Scientist: Which surface does this nanobody cover? Its target is a dinitrogenase iron-molybdenum cofactor biosynthesis domain-containing protein from Pseudomonadota.

The target sequence is: MRIAVASQNFRTVTPHAGKTRRFLIFEVATGAPAREAGRLDLPKELSIHEFRGEGPHPLDEVEAVIAGSAGEGFVRRMAARGIRAVATAETDPAEAAAALAAGRLRPAAPHDHDDEDGCCH

The starting nanobody is: EVQLVESGGGLVKPGGSLRLSCAASGFTVSRVAMFWFRQAPGKEREFVSAINKYGTIDYADSVKGRFTISRDNAKNSLYLQMNSLRAEDTAVYYCVTLIQEGLDYIFYWGQGTLVTVSS

Computed backbone of the complex, before any changes:
Amino acid sequence: MRIAVASQNFRTVTPHAGKTRRFLIFEVATGAPAREAGRLDLPKELSIHEFRGEGPHPLDEVEAVIAGSAGEGFVRRMAARGIRAVATAETDPAEAAAALAAGRLRPAAPHDHDDEDGCCH
Amino acid sequence: EVQLVESGGGLVKPGGSLRLSCAASGFTVSRVAMFWFRQAPGKEREFVSAINKYGTIDYADSVKGRFTISRDNAKNSLYLQMNSLRAEDTAVYYCVTLIQEGLDYIFYWGQGTLVTVSS
């Protein structure tokens, strides 16, 4: 199972999944620690915020994308690609990936005022 | 060593056709996603077309029905057939791929080939 975690600094989980260009890629087997399998730094033109294509994208290799927050627009665009978008309060990317694969990922805190979702579309 | 070398650009009149080629070395085109991007003078680079390792293809709305992406696995090459060219298709066209080297995903861009569509 391959999982992408939004991470601008490649160390902690980042909010604003649609605007984030940097992702840690993990390979996860159930009951095992997540293994870092890659670091992806998307060109501006391929960020989910900028990319208008519906076909092949570098993130299509993952089954899920984890971020600190994710707006409805981002979730919908990922679901159209068969990719599960998940927001979490977990700040450690490897722990977040392992927890998602085990079905125990802590959800993001509820937020009435979250502007990350690309709502202008 | 990963290399992408575009060719086939040139001057063409509106309504004309060109075929761009991208010769790849250092990796196998059928095992990765391949992209065409373009950059018109004074504009940001934009997506043109993609083909992934499964043969799934996409196009920007502005080129659908006029451009066709393909690859030749025996020649390890990517192509863009451009028909019904318009002045707004004038740009430098780039062949692009994503290669994982160790833990880093690295985007490789060719040098570009100029397409000019003018009367």

Colleague: It covers a target strand around A37 to L40, a short helix from K44 to L46, and a loop carrying F51, G55, P56 and P58. Numbering is sequential along each chain, without an antibody scheme. Every structure and binding outcome here is computed, and none is measured.

Scientist: Call the best design so far the template. Consider F107W in the binder's CDR3. Does it raise, lower or preserve binding?

Colleague: It raises predicted binding, and W107 joins the template. F107 rests against target L42, P43, L46 and P58. Tryptophan keeps all but L42 and adds a hydrogen bond to the backbone of target D41. Its ring NH, which phenylalanine lacks, plausibly explains the gain.

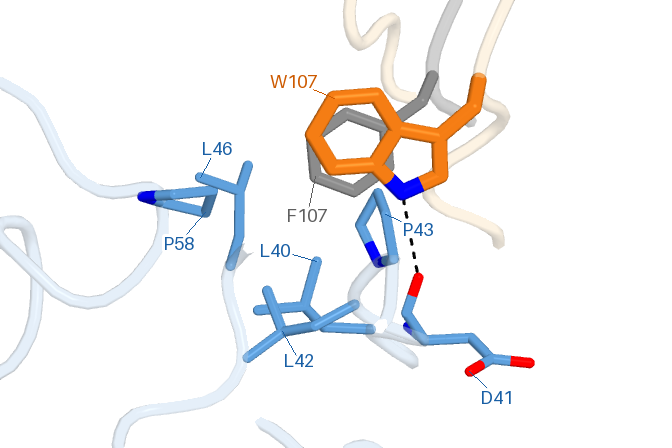
F107W beside target D41, P43, L46 and P58, with the old side chain gray, the new one orange and target residues blue. In every panel, a dashed line is a polar contact in that particular model; the text counts only contacts that most of the models share.

Scientist: In the model, does F35N in CDR1 tighten or loosen the complex?

Colleague: It loosens the modelled complex greatly, so F35 stays. The phenylalanine lies against target L46, while the asparagine design has no reliable placement. A small polar amide probably cannot cover that hydrophobic side chain as the ring does.

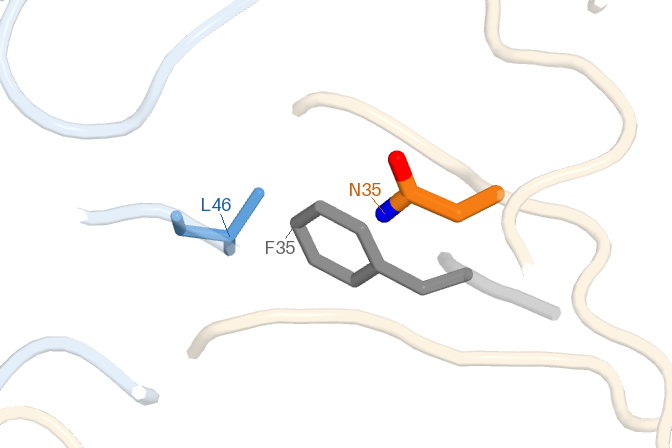
F35N beside target L46.

Scientist: Would you expect I57P in CDR2 to destabilise the complex?

Colleague: Yes, it is likely destabilised, and the template stands. Either residue only grazes target P56, but the binder's neighbouring T56 loses its contact with that proline. The more constrained backbone may shift this stretch of CDR2.

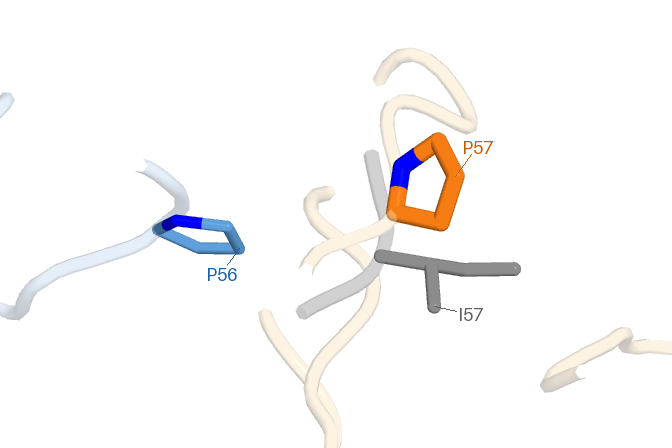
I57P beside target P56.

Scientist: Consider N52W, also in CDR2. What happens to binding?

Colleague: Predicted binding falls, and N52 is kept. Asparagine sits against target P56, whereas the tryptophan design cannot be placed with confidence. The large ring may fit poorly there.

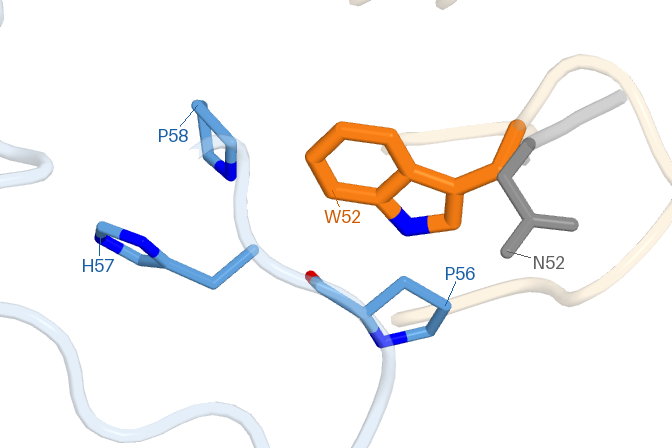
N52W with target P56, H57 and P58.

Scientist: Does N52L tighten or loosen the modelled complex?

Colleague: It loosens it greatly in the model, so N52 stays again. No dependable arrangement replaces the contact with target P56. Leucine is much smaller than tryptophan, so bulk alone cannot explain both results. Asparagine's polar amide may be what matters.

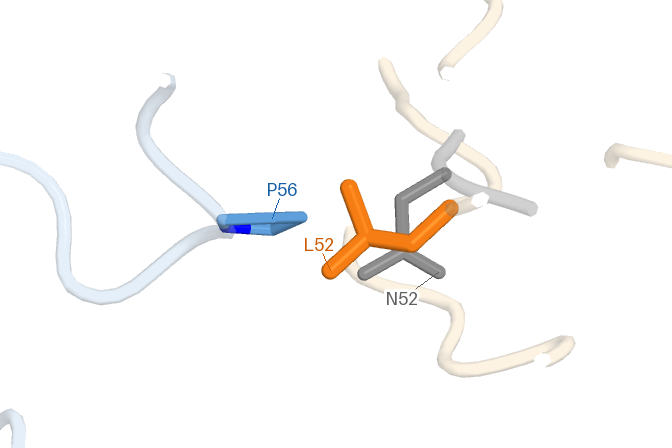
N52L beside target P56.

Scientist: Would Y105I in CDR3 destabilise the complex?

Colleague: Yes, that is the prediction, and the template keeps Y105. Tyrosine lies along target G38, R39 and L40, with a backbone hydrogen bond to R39. The isoleucine design's contacts are uncertain, but a short, branched side chain probably covers this strand less well than a flat ring.

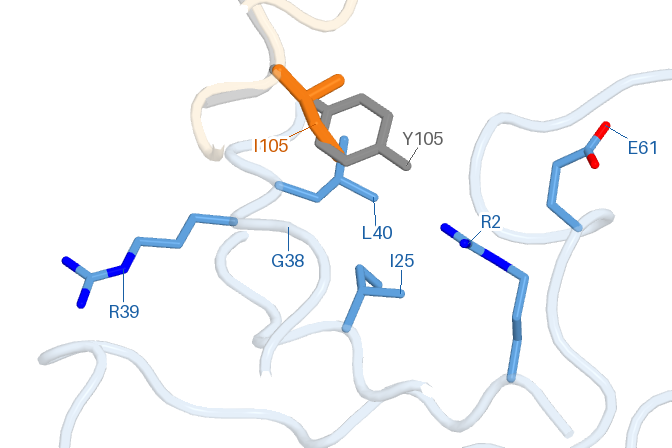
Y105I with target R2, G38, R39 and L40.

Scientist: Consider T56V in CDR2. Does it raise, lower or preserve binding?

Colleague: It roughly preserves predicted binding, leaving the template unchanged. Both residues touch target P56. Valine has much the same shape as threonine, so the hydroxyl appears to contribute little.

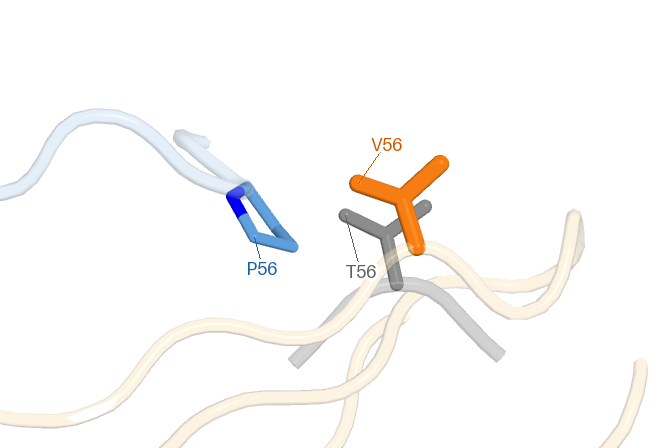
T56V beside target P56.

Scientist: Do T56F in CDR2 and L103W in CDR3 together tighten or loosen the complex?

Colleague: They loosen the modelled complex severely, and neither is kept. In the template, T56 meets target P56, while L103 lies against target E36 and A37 and pairs its backbone with target R39. The new design has no trustworthy placement. Either ring might crowd the interface, but their effects cannot be separated.

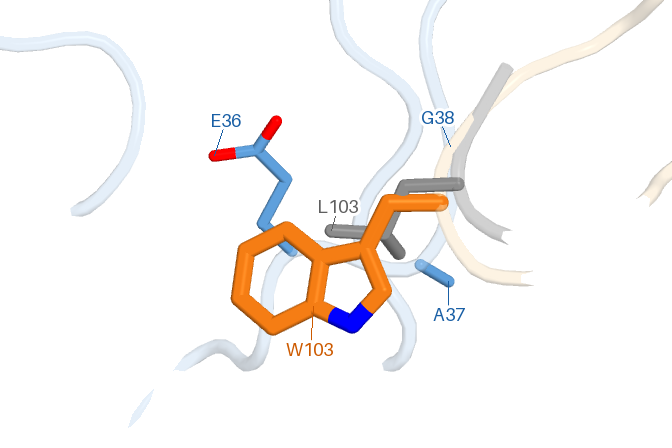
L103W with target E36, A37 and G38.

Scientist: Would you expect I57T with D58A, both in CDR2, to destabilise the complex?

Colleague: No, it is likely stabilised, and both enter the template. Binder position 57 stays marginal, brushing target G55 and P56. D58 touches target G55 and hydrogen-bonds to its backbone; A58 gives up that bond but nestles against target G55 and P56. Binder A50 also loses contact with target P56. A methyl group may suit this loop better than a carboxylate, though neither substitution can take the credit alone.

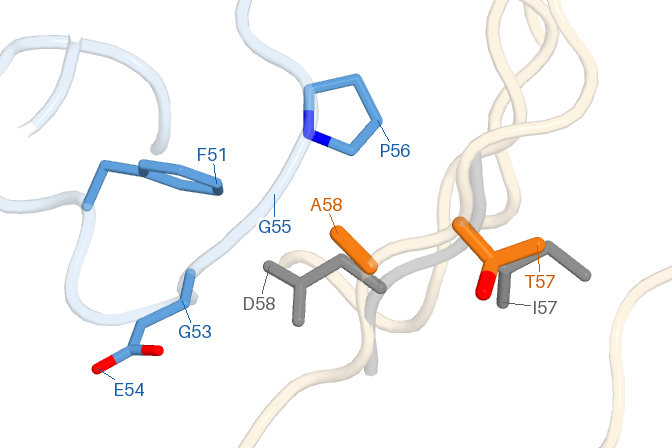
I57T and D58A with target E54, G55 and P56.

Scientist: Consider Q100L with W107V in CDR3. How does binding respond?

Colleague: Predicted binding drops sharply, so the template stands. Q100 hydrogen-bonds to the backbone of target A37, and W107 to that of target D41 while covering target P43, L46 and P58. The new arrangement is unresolved. Neither replacement side chain can form such bonds, which may matter, but the loss cannot be apportioned.

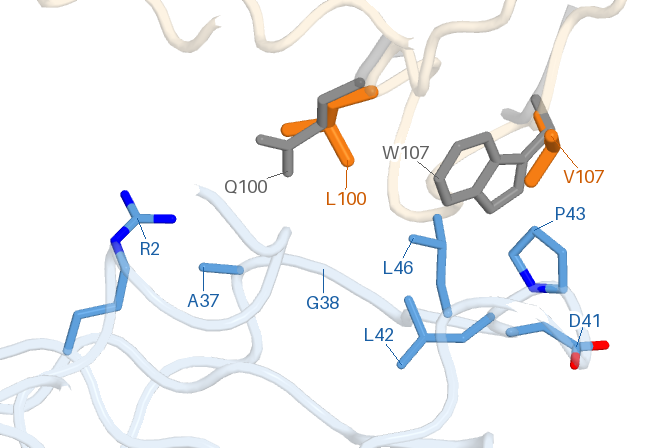
Q100L and W107V with target A37, D41, P43 and L46.

Scientist: In the model, do L103Q and D104G in CDR3 tighten or loosen the complex?

Colleague: They loosen the modelled complex greatly, and both are dropped. L103 lies along the target strand at E36, A37 and R39, while D104 only skims target R39. No convincing binding position emerges afterwards. Lost hydrophobic contact, a more flexible loop from glycine, or both could be responsible.

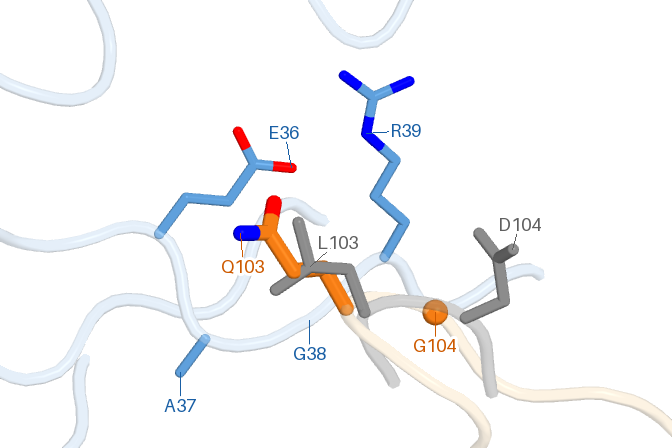
L103Q and D104G laid onto the earlier design's pose, with target E36 to R39.

Scientist: Would A58N in CDR2 destabilise the complex?

Colleague: Yes, it is likely destabilised, so A58 remains. Both residues contact target G55 and P56, so the contacts do not explain the difference. A larger polar group may be harder to accommodate against the loop.

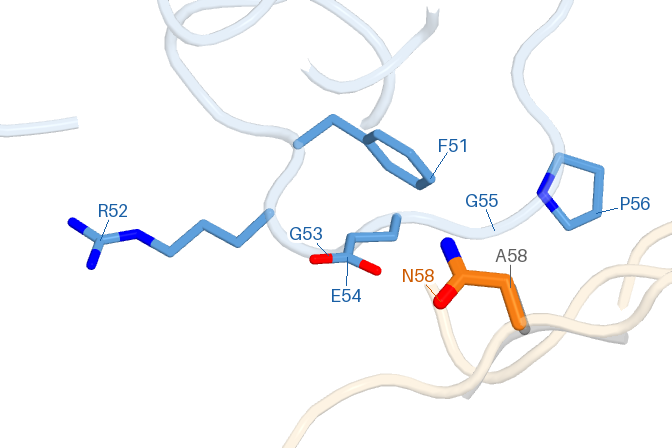
A58N with the target loop from F51 to P56.

Scientist: Consider W107L in CDR3. Does it raise, lower or preserve binding?

Colleague: It lowers predicted binding by a wide margin, and W107 stays. The leucine design cannot be positioned reliably. Its side chain can neither donate the hydrogen bond to target D41 nor offer as broad a face to target P43, L46 and P58. Hydrophobicity alone seems insufficient.

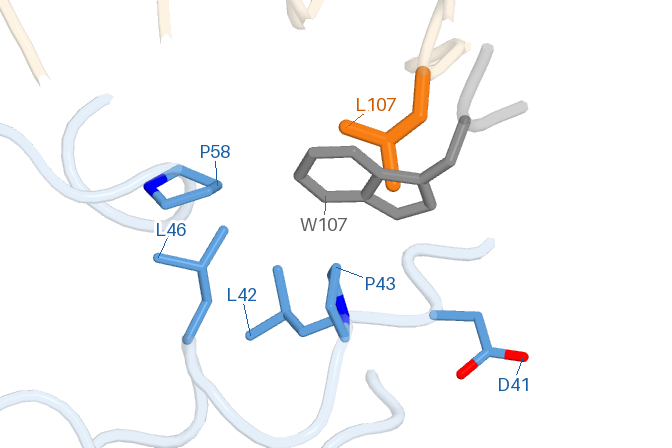
W107L with target D41, P43, L46 and P58.

Scientist: Does T56E in CDR2 tighten or loosen the complex?

Colleague: It tightens the modelled complex, and E56 joins the template. Glutamate rests on target P56 as threonine does, and elsewhere binder W107 gains contact with target L42. E56 shows no salt bridge, so its own contacts leave the improvement unexplained.

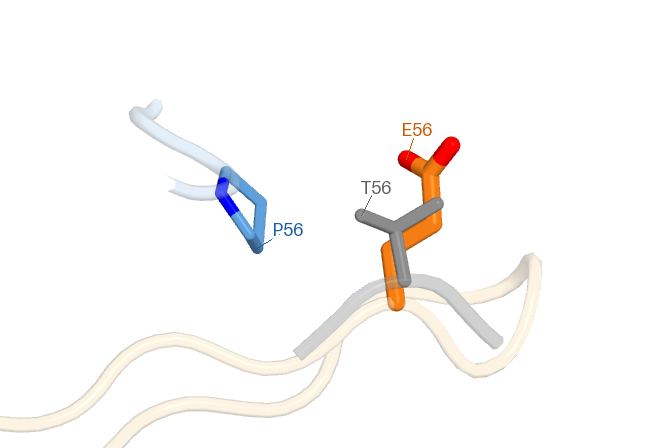
T56E beside target P56.

Scientist: Would you expect L103V in CDR3 to destabilise the complex?

Colleague: No, stability likely stays about the same, and the template keeps L103. Valine loses the packing against target E36 and A37 but retains the backbone hydrogen bond with target R39. That suggests the backbone pairing matters more than the side chain's reach.

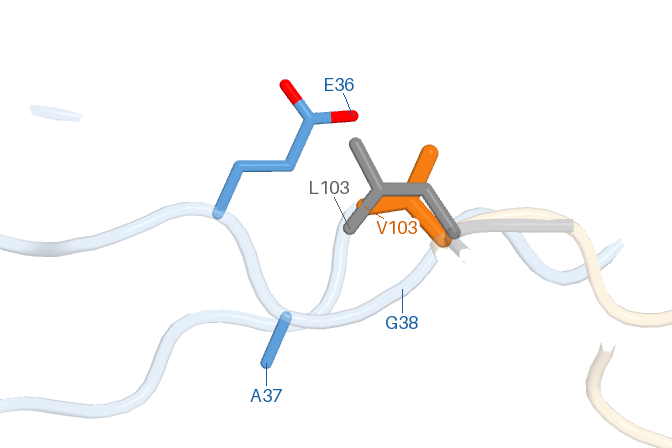
L103V with target E36, A37 and G38.

Scientist: Consider L98E in CDR3. What does it do to binding?

Colleague: It lowers predicted binding greatly, so L98 stays. Leucine sits against target L40 and P58, and the glutamate design finds no reliable fit. Burying a charge between those nonpolar side chains would probably be costly.

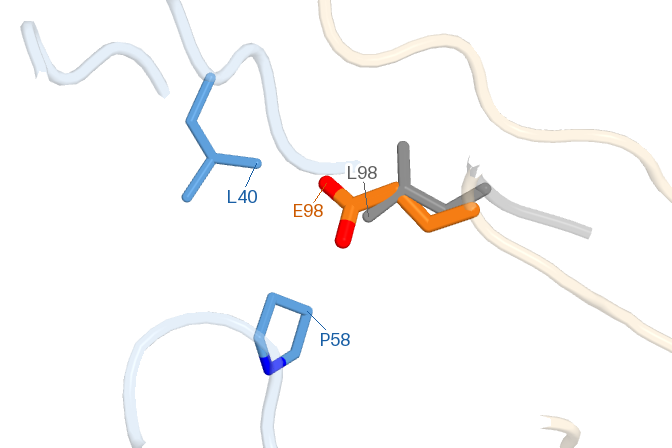
L98E with target L40 and P58.

Scientist: In the model, does A33M in CDR1 tighten or loosen the complex?

Colleague: It tightens the modelled complex, and M33 enters the template. Alanine makes no consistent target contact, whereas methionine reaches target P56, H57 and P58. Its long, flexible side chain probably fills space that a methyl group leaves open.

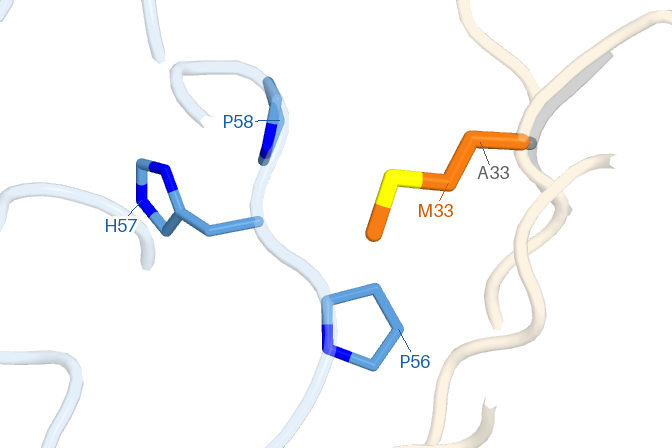
A33M with target P56, H57 and P58.

Scientist: Would Y59R in CDR2 destabilise the complex?

Colleague: No, predicted stability is about the same, and Y59 is retained. Tyrosine only brushes target G53, and arginine only brushes target E54. The position seems too peripheral for this substitution to matter.

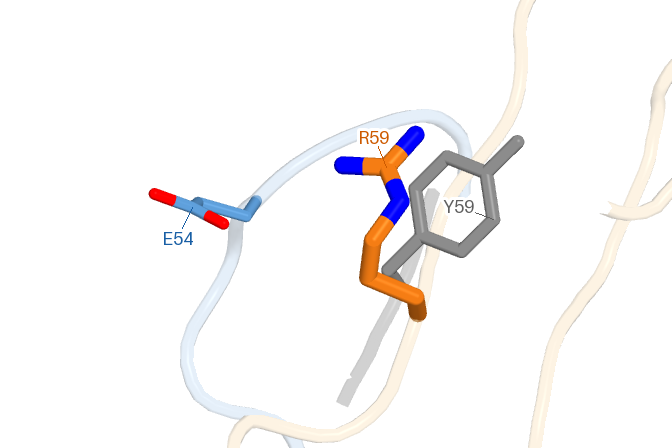
Y59R beside target E54.

Scientist: Consider E56N in CDR2. Does it raise, lower or preserve binding?

Colleague: It roughly preserves predicted binding, so E56 stays. Both residues lie against target P56. Since neutral asparagine does about as well, negative charge is unlikely to explain glutamate's advantage over threonine.

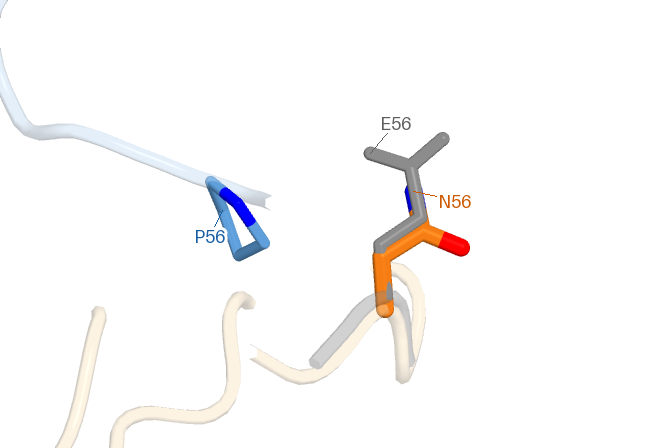
E56N beside target P56.

Scientist: Which design is best overall?

Colleague: The one carrying A33M, T56E, I57T, D58A and F107W. It is predicted to bind far better than the start, and its interface is modelled with confidence.

Its sequence is: EVQLVESGGGLVKPGGSLRLSCAASGFTVSRVMMFWFRQAPGKEREFVSAINKYGETAYADSVKGRFTISRDNAKNSLYLQMNSLRAEDTAVYYCVTLIQEGLDYIWYWGQGTLVTVSS

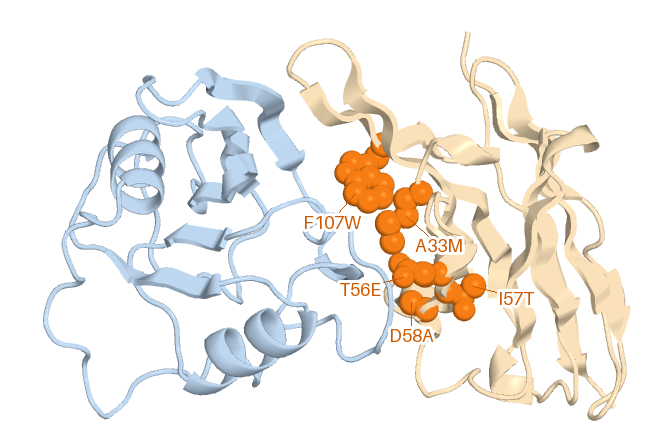
The whole final complex, with the target pale blue, the binder pale orange and side chains that differ from the start as orange spheres.

Scientist: So what does this target want from a binder?

Colleague: The predictions favor hydrophobic cover over target L40, L46 and P58, supplied by binder F35, L98 and W107. Tryptophan does best of the residues tried at 107, apparently by combining a broad face with a hydrogen bond to the backbone of target D41. Along the target strand, they favor tyrosine at binder 105 and leucine or valine at 103, with both positions pairing their backbones with target R39.

Around target P56, they favor a long nonpolar methionine at binder 33, asparagine at 52, glutamate or asparagine at 56, and a small alanine at 58 alongside T57. Binder Q100 bonds to the backbone of target A37, framework F37 and F47 cover target L46, and binder E44 and R45 form salt bridges with target K44 and E45. None of those is varied alone, so their importance is uncertain.

The predictions argue against polar or charged replacements at binder 35 and 98, aliphatic residues in place of the rings at 105 and 107, large hydrophobic residues at 52, and proline at 57.